Scientist: The binder covers a mostly helical surface, with aromatic and small side chains among charged ones, on a DUF86 domain-containing protein from the Parcubacteria group.

The target sequence is: MKKSSSKRDYRDFLIDIAFSAEQAEKFIEGFTFESFSQDEKTKYAVIRALEIIGEAVKNVPQKFKNERKEIPWKDMADLRNELIHEYFGVNAKVVWKALKNDIPNIRDKMSKLLKELKINKLI

The starting 80-residue minibinder is: QKIRTQDEIGEDYYLLYLADQIMRNVDKYENGGRDPKLKQKILSGIEHFFRLFNQMPNPSRELQRDAGELKEAYEELKAQ

The two are predicted to dock like this:
């Protein structure tokens, strides 16, 4: 069942994005691509974190996104598309590249946004 | 204020992934020809999910919601 995504509740989606980006980075601390690609639980935990980011950003109002253009909203939305392959599902190398190239910027910008809005991530 | 270990958070995310994959298989089963092999895969997947879920000390609210949905799906499929 689809929950109403009223403008009043979008803060939860911002928290989801920020927390999942932070956790994705933490999940792979100390990993190489090779050890990551061989660790099924870590790989799928990361995949889920990226899917959550890509799903949650769709529920952030466009008006809000237009007011905060420094935040990489499109990169977040594109995460899900980058993870889906028609033939074999998710490629570990694609996931790893997103973690190294996209996630640090997303985490940084979202952390600053939540501080600016005085939103507590610990709920 | 709950403090979860990195391992607990990782397991929660992993189980969220499993739940999503099972739900996709339920949709495929219901929208397809109700393949008995797919039904058994769904039932086995749900049973595996709960073996792990029941061991979790601090499952997220999202994971608890998914667990409820999987339990409902399991009971419906078993009743067929």
């Amino acid at each position: 069942m689809k929950k109403s995504s009223s403008k009043r509740d979008y803060r939860d989606f911002l928290i989801d994005i920020a927390f999942s980006a932070e956790q994705a980075e933490k999940f792979i601390e100390g990993f190489t691509f090779e050890s990551f690609s061989q660790d099924e639980k870590t790989k799928y935990a990361v995949i889920r974190a990226l899917e959550i980011i890509g799903e949650a950003v769709k529920n952030v109002p466009q008006k809000f996104k237009n007011e905060r253009k420094e935040i990489p909203w499109k990169d977040m939305a594109d995460l899900r598309n980058e993870l889906i392959h028609e033939y074999f599902g998710v490629n570990a190398k694609v996931v790893w590249k997103a973690l190294k190239n996209d996630i640090p910027n997303i985490r940084d910008k979202m952390s600053k946004l939540l501080k600016e809005l005085k939103i507590n991530k610990l709920i | 204020q709950k403090i979860r270990t990195q391992d607990e958070i990782g397991e929660d995310y992993y189980l969220l992934y499993l739940a999503d994959q099972i739900m996709r298989n339920v949709d495929k089963y219901e929208n397809g020809g109700r393949d008995p092999k797919l039904k058994q895969k769904i039932l086995s997947g749900i049973e595996h999910f709960f073996r792990l879920f029941n061991q979790m000390p601090n499952p997220s609210r999202e994971l608890q919601r998914d667990a409820g949905e999987l339990k409902e799906a399991y009971e419906e499929l078993k009743a067929q």

Colleague: All complexes here are modelled, and their binding outcomes are predicted, not measured. Each candidate makes replacements in the best binder so far, the template.

Scientist: Binder Tyr13 sits among target Phe27, Ala45, Arg48, Ala49 and Ile52 and hydrogen-bonds to target Ser20. Binder Tyr14 touches target Lys41 and Tyr44, and binder Glu62 pairs with target Arg48. Does p.Tyr13Arg + p.Tyr14Glu + p.Glu62Val favour or disfavour binding?

Colleague: It strongly disfavours predicted binding, and no reliable complex emerges. Putting charges in place of two packed rings is a plausible cause.

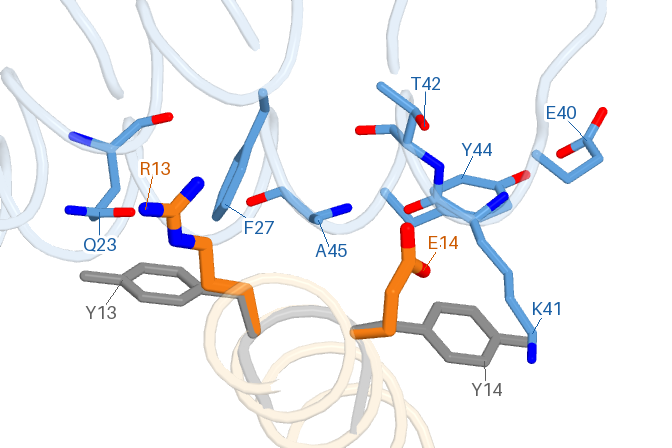
Replacements p.Tyr13Arg + p.Tyr14Glu are overlaid on the template's pose near target Phe27 and Tyr44, with old side chains gray, new ones orange and target residues blue. Each close-up shows one of several predicted models, with close polar atoms joined by dashes; the description keeps to bonds found in a majority of the models.

Scientist: Binder Gln6 rests against target Lys26. Would p.Gln6Asn + p.Tyr13Arg + p.Glu62Arg leave binding unaffected?

Colleague: No, predicted binding drops sharply, with no dependable placement. Both new arginines might repel target Arg48, though neither is tested alone.

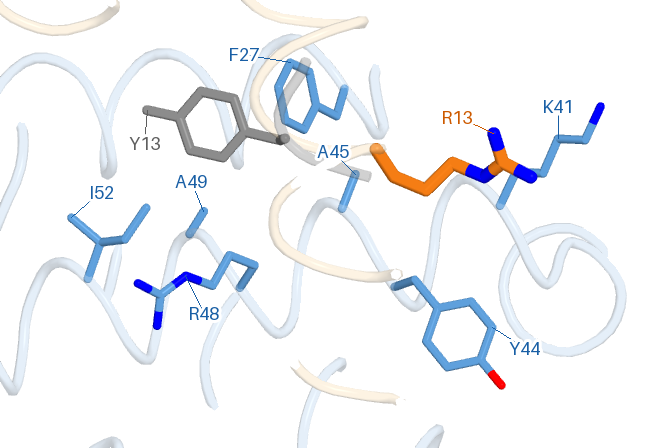
Replacement p.Tyr13Arg is shown with target Phe27, Arg48 and Ile52.

Scientist: Binder Ile9 touches target Phe19, Gln23 and Phe27, while binder Leu16 lies against target Arg48. Could p.Ile9Val + p.Tyr14Phe + p.Leu16Glu boost binding?

Colleague: No, predicted binding falls. Binder Val9 and Phe14 keep the same partners, and Glu16 adds a salt bridge to target Arg48, but binder Tyr17 loses its contact with that arginine. Poorer packing may outweigh the charge pair.

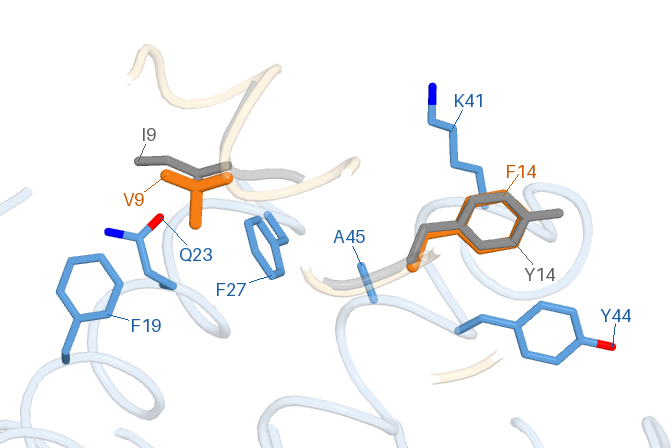
Replacements p.Ile9Val + p.Tyr14Phe appear with target Phe19, Phe27 and Tyr44.

Scientist: Binder Asp20 lies near target Glu51, another negative charge. Is p.Asp20Gln a downgrade?

Colleague: No, it is predicted to be a lateral move, so the template stays. The glutamine removes the charge conflict but only grazes target Arg48 and Glu51, perhaps too lightly to help.

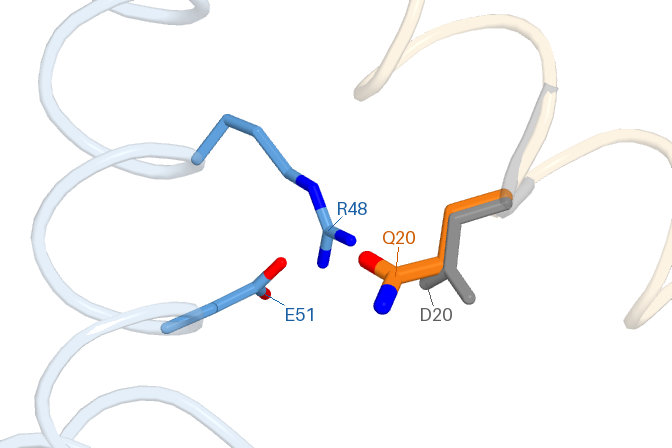
Replacement p.Asp20Gln is shown beside target Arg48 and Glu51.

Scientist: Binder Leu18, in the first helix, has no consistent target partner. Does p.Leu18Val favour or disfavour binding?

Colleague: It favours predicted binding, and this candidate becomes the template. The valine has no consistent partner either, so the contacts don't explain the gain.

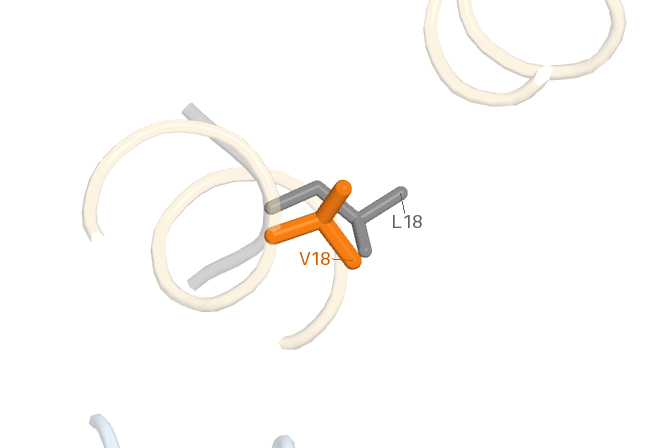
Replacement p.Leu18Val is shown with no target residue near enough to draw.

Scientist: Binder Gln6 now hydrogen-bonds to target Gln23 and touches Lys26 and Phe27 beside it. Binder Tyr17 covers target Tyr44, Ile47 and Arg48. Would p.Gln6Ile + p.Ile9Met + p.Tyr17Phe leave binding unaffected?

Colleague: No, modelled binding drops. Neither binder Ile6 nor Met9 engages target Gln23, Ile6 also loses target Phe27, and binder Phe17 loses target Arg48. Any of these losses could contribute.

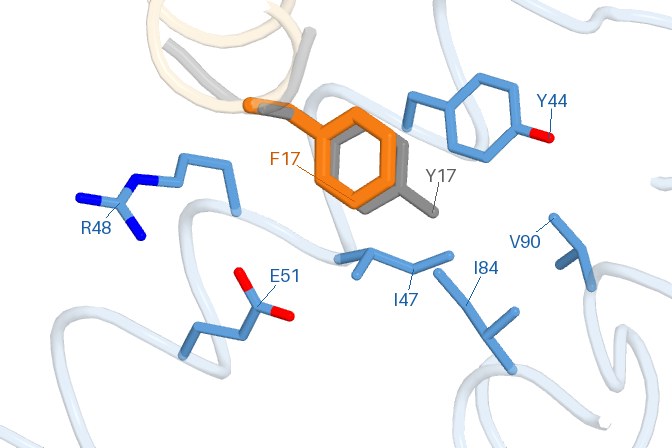
Replacement p.Tyr17Phe appears with target Tyr44, Ile47 and Arg48.

Scientist: Could p.Leu16Gln, changing the leucine against target Arg48, boost binding?

Colleague: No, it is expected to reduce binding. The glutamine keeps that contact and adds a hydrogen bond to the arginine, so the contacts offer no clear reason. A new hydrogen bond may not repay the cost of shedding water.

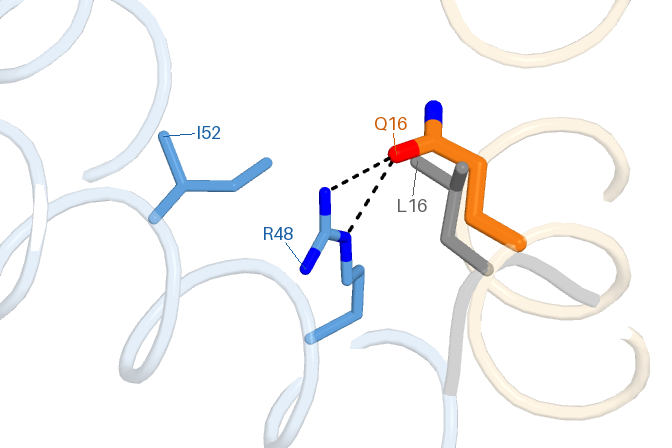
Replacement p.Leu16Gln is shown near target Arg48 and Ile52.

Scientist: Binder Lys2, in a loop, brushes target Ile123, while binder Ile9 and Tyr14 hold their original contacts. Is p.Lys2Val + p.Ile9Tyr + p.Tyr14Lys a downgrade?

Colleague: Yes, a predicted downgrade, and the binder sits differently. Its Tyr9 takes the pocket Tyr13 normally fills, bonding to target Ser20. Its Lys14 meets target Phe88, and its Val2 grazes target Asp16. The new ring may draw the helix into a poorer alignment.

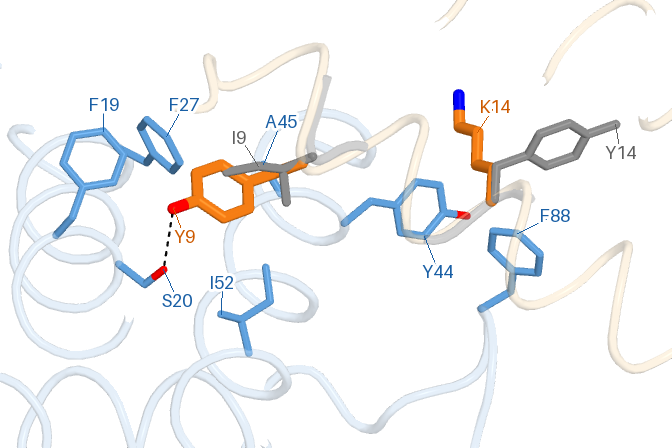
Replacements p.Ile9Tyr + p.Tyr14Lys appear near target Ser20, Phe27 and Phe88, with the template overlaid on the candidate's pose.

Scientist: Binder Glu11 forms a salt bridge with target Lys41, and binder Leu16 and Tyr17 both touch target Arg48. Does p.Glu11Leu + p.Leu16Gln + p.Tyr17Trp favour or disfavour binding?

Colleague: It heavily disfavours computed binding, leaving the placement uncertain. Losing the charge pair and adding a bulky ring may both hurt.

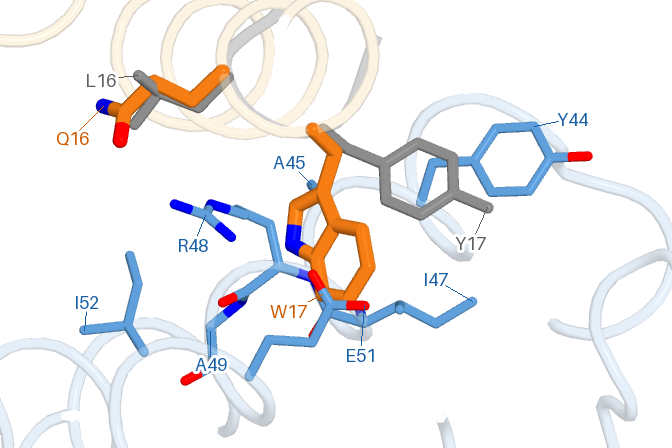
Replacements p.Leu16Gln + p.Tyr17Trp are overlaid on the template's pose near target Tyr44, Ile47 and Arg48.

Scientist: Would p.Ile9Leu + p.Tyr14Arg + p.Asp20Glu, at positions facing target Phe27, Lys41 and Glu51 respectively, leave binding unaffected?

Colleague: No, predicted binding drops steeply, with no trustworthy arrangement. The arginine may repel target Lys41, while the glutamate presumably preserves the conflict with target Glu51.

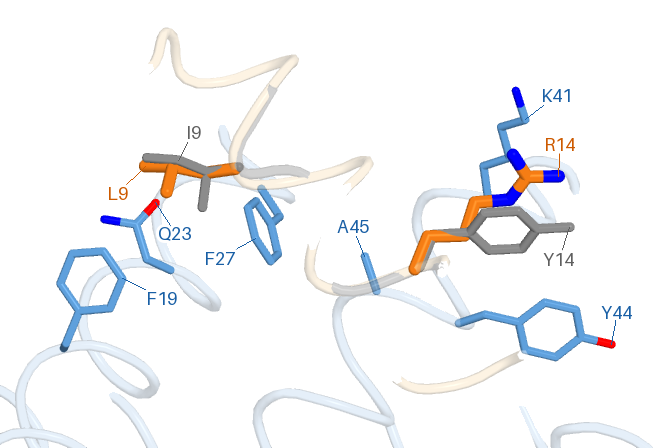
Replacements p.Ile9Leu + p.Tyr14Arg are overlaid on the template's pose near target Phe27, Lys41 and Tyr44.

Scientist: Could p.Tyr13Met alone, in the pocket between target Phe27 and Ile52, boost binding?

Colleague: No, it is predicted to reduce binding greatly, and no convincing complex forms. Being hydrophobic seems insufficient here, since a flexible chain may not fill the space as a flat ring does.

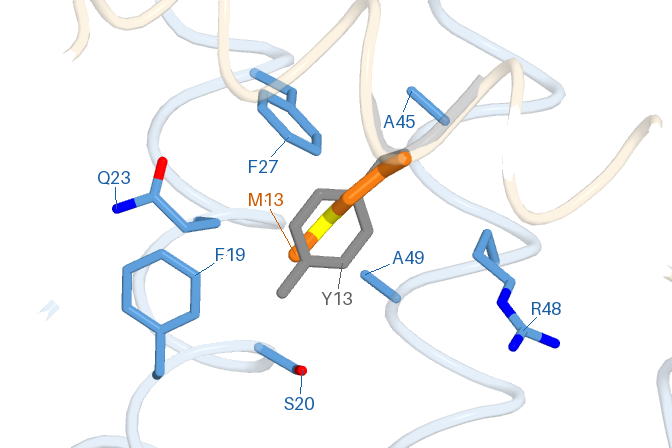
Replacement p.Tyr13Met appears with target Ser20, Phe27 and Ala49.

Scientist: Binder Gly10 scarcely reaches target Phe27 and Ala45. Should p.Gly10Phe count as a downgrade?

Colleague: No, it is a predicted upgrade and joins Val18 in the template. The ring nestles against target Phe27, Lys41, Thr42 and Ala45, probably filling space that glycine leaves empty, although binder Gln6 loses touch with target Phe27.

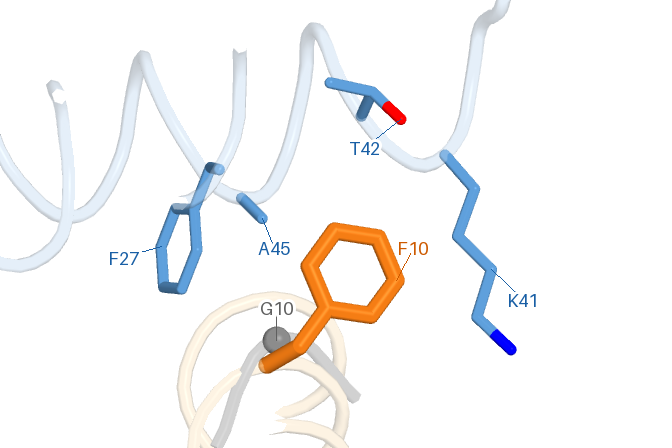
Replacement p.Gly10Phe is shown with target Phe27, Lys41, Thr42 and Ala45.

Scientist: Binder Ile3 lies in a loop without lasting target contact. Does p.Ile3Pro favour or disfavour binding?

Colleague: It does neither in the predictions and isn't kept. The proline also finds no partner, which probably explains the indifference.

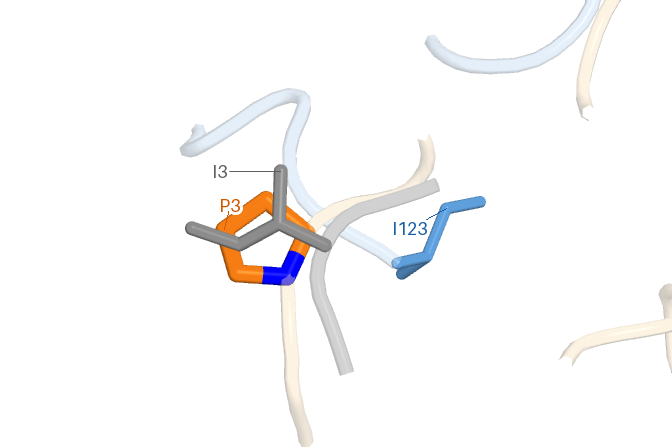
Replacement p.Ile3Pro appears with target Ile123.

Scientist: Binder Gln6 still bonds to target Gln23, Phe10 occupies its new site, and Asp20 faces target Glu51. Would p.Gln6Trp + p.Phe10Gln + p.Asp20Asn leave binding unaffected?

Colleague: No, computed binding drops a long way. Binder Trp6 has no stable contact, and Asn20 only skims target Arg48 and Glu51. Binder Gln10 touches target Phe27 and bonds to Thr42, but loses target Lys41 and Ala45. The losses at binder positions 6 and 10 probably matter most.

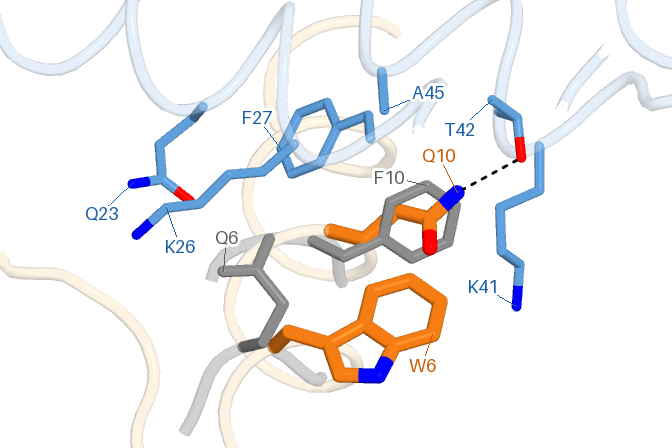
Replacements p.Gln6Trp + p.Phe10Gln appear with target Gln23, Lys26, Phe27 and Thr42.

Scientist: Binder Arg4 brushes target Phe19, and binder Lys71, in the third helix, has no regular partner. Binder Tyr13 fills its pocket, now touching target Phe19 and Gln23 too. Could p.Arg4Met + p.Tyr13Phe + p.Lys71Arg boost binding?

Colleague: No, predicted binding stays level, and the template stands. Binder Met4 grazes target Ile123, and binder Arg71 stays clear. Binder Phe13 retains the packing without the bond to target Ser20, suggesting that the ring matters more than the hydroxyl.

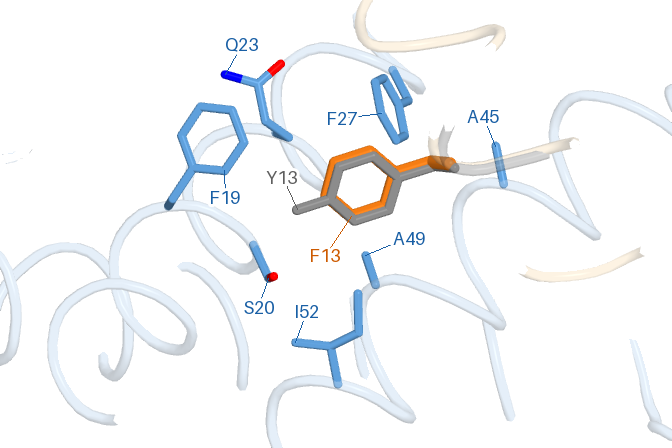
Replacement p.Tyr13Phe is shown with target Ser20, Phe27 and Ile52.

Scientist: In that same pocket, is p.Tyr13Trp a downgrade?

Colleague: Yes, a predicted downgrade. The tryptophan loses target Ala45 and the bond to target Ser20. Binder Gln6 also loses its bond to target Gln23, and binder Ile9 its contact with target Phe27. The larger ring may nudge the helix out of place.

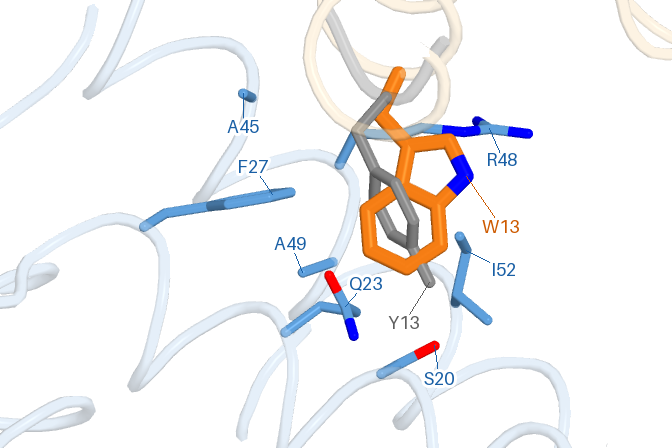
Replacement p.Tyr13Trp appears with target Ser20, Phe27 and Ala45.

Scientist: Binder Leu16 touches target Arg48, binder Tyr17 now covers target Tyr44 and Ile47, and binder Asp20 remains near target Glu51. Does p.Leu16Gln + p.Tyr17Gly + p.Asp20Asn favour or disfavour binding?

Colleague: It favours predicted binding, and all three are kept. Binder Gln16 and Asn20 hydrogen-bond to target Arg48 and Glu51 respectively. Binder Gly17 makes little contact, but Val18 now reaches target Tyr44. Removing the ring may let its neighbours settle closer, though no single replacement can take the credit.

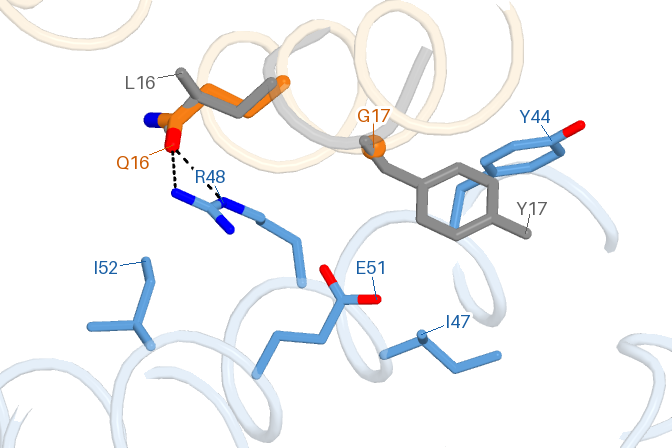
Replacements p.Leu16Gln + p.Tyr17Gly appear with target Tyr44, Arg48 and Glu51.

Scientist: Which design is best overall?

Colleague: That last candidate, carrying p.Gly10Phe + p.Leu16Gln + p.Tyr17Gly + p.Leu18Val + p.Asp20Asn. It is predicted to bind far better than the starting design, with a confidently modelled interface.

Its sequence is: QKIRTQDEIFEDYYLQGVANQIMRNVDKYENGGRDPKLKQKILSGIEHFFRLFNQMPNPSRELQRDAGELKEAYEELKAQ

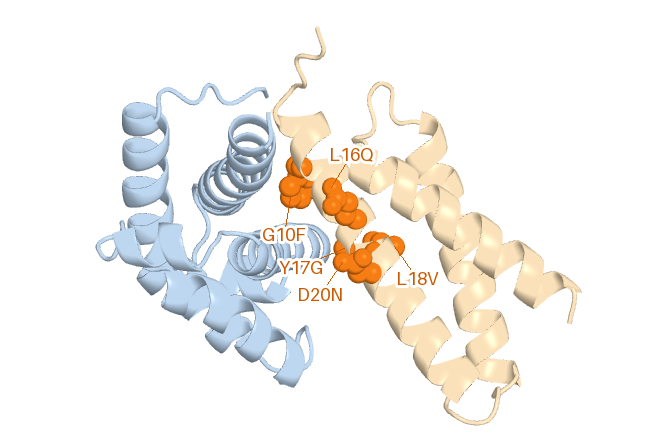
The whole final complex shows the target in pale blue and the binder in pale orange, with side chains that differ from the start as orange spheres.

Scientist: So what does this target want from a binder?

Colleague: The predictions favour a single helix carrying the interface, with binder Ile9, Phe10 and Tyr13 clustered around target Phe27. Position 13 does best with a tyrosine-sized ring, and phenylalanine appears tolerated. Binder Tyr14 and Val18 extend the packing to target Tyr44.

Around that core, they favour matched polar partners: binder Gln6, Glu11 and Gln16 with target Gln23, Lys41 and Arg48 respectively, and binder Asn20 and Arg24 with target Glu51. Context matters, because binder Gln16 lowers predicted binding alone on an earlier template, yet belongs to the best design alongside Gly17 and Asn20.

They argue against methionine or tryptophan at binder position 13. Charged side chains at 13 or 14 also look risky, as does replacing Gln6 or Ile9, though that evidence comes only from combined replacements.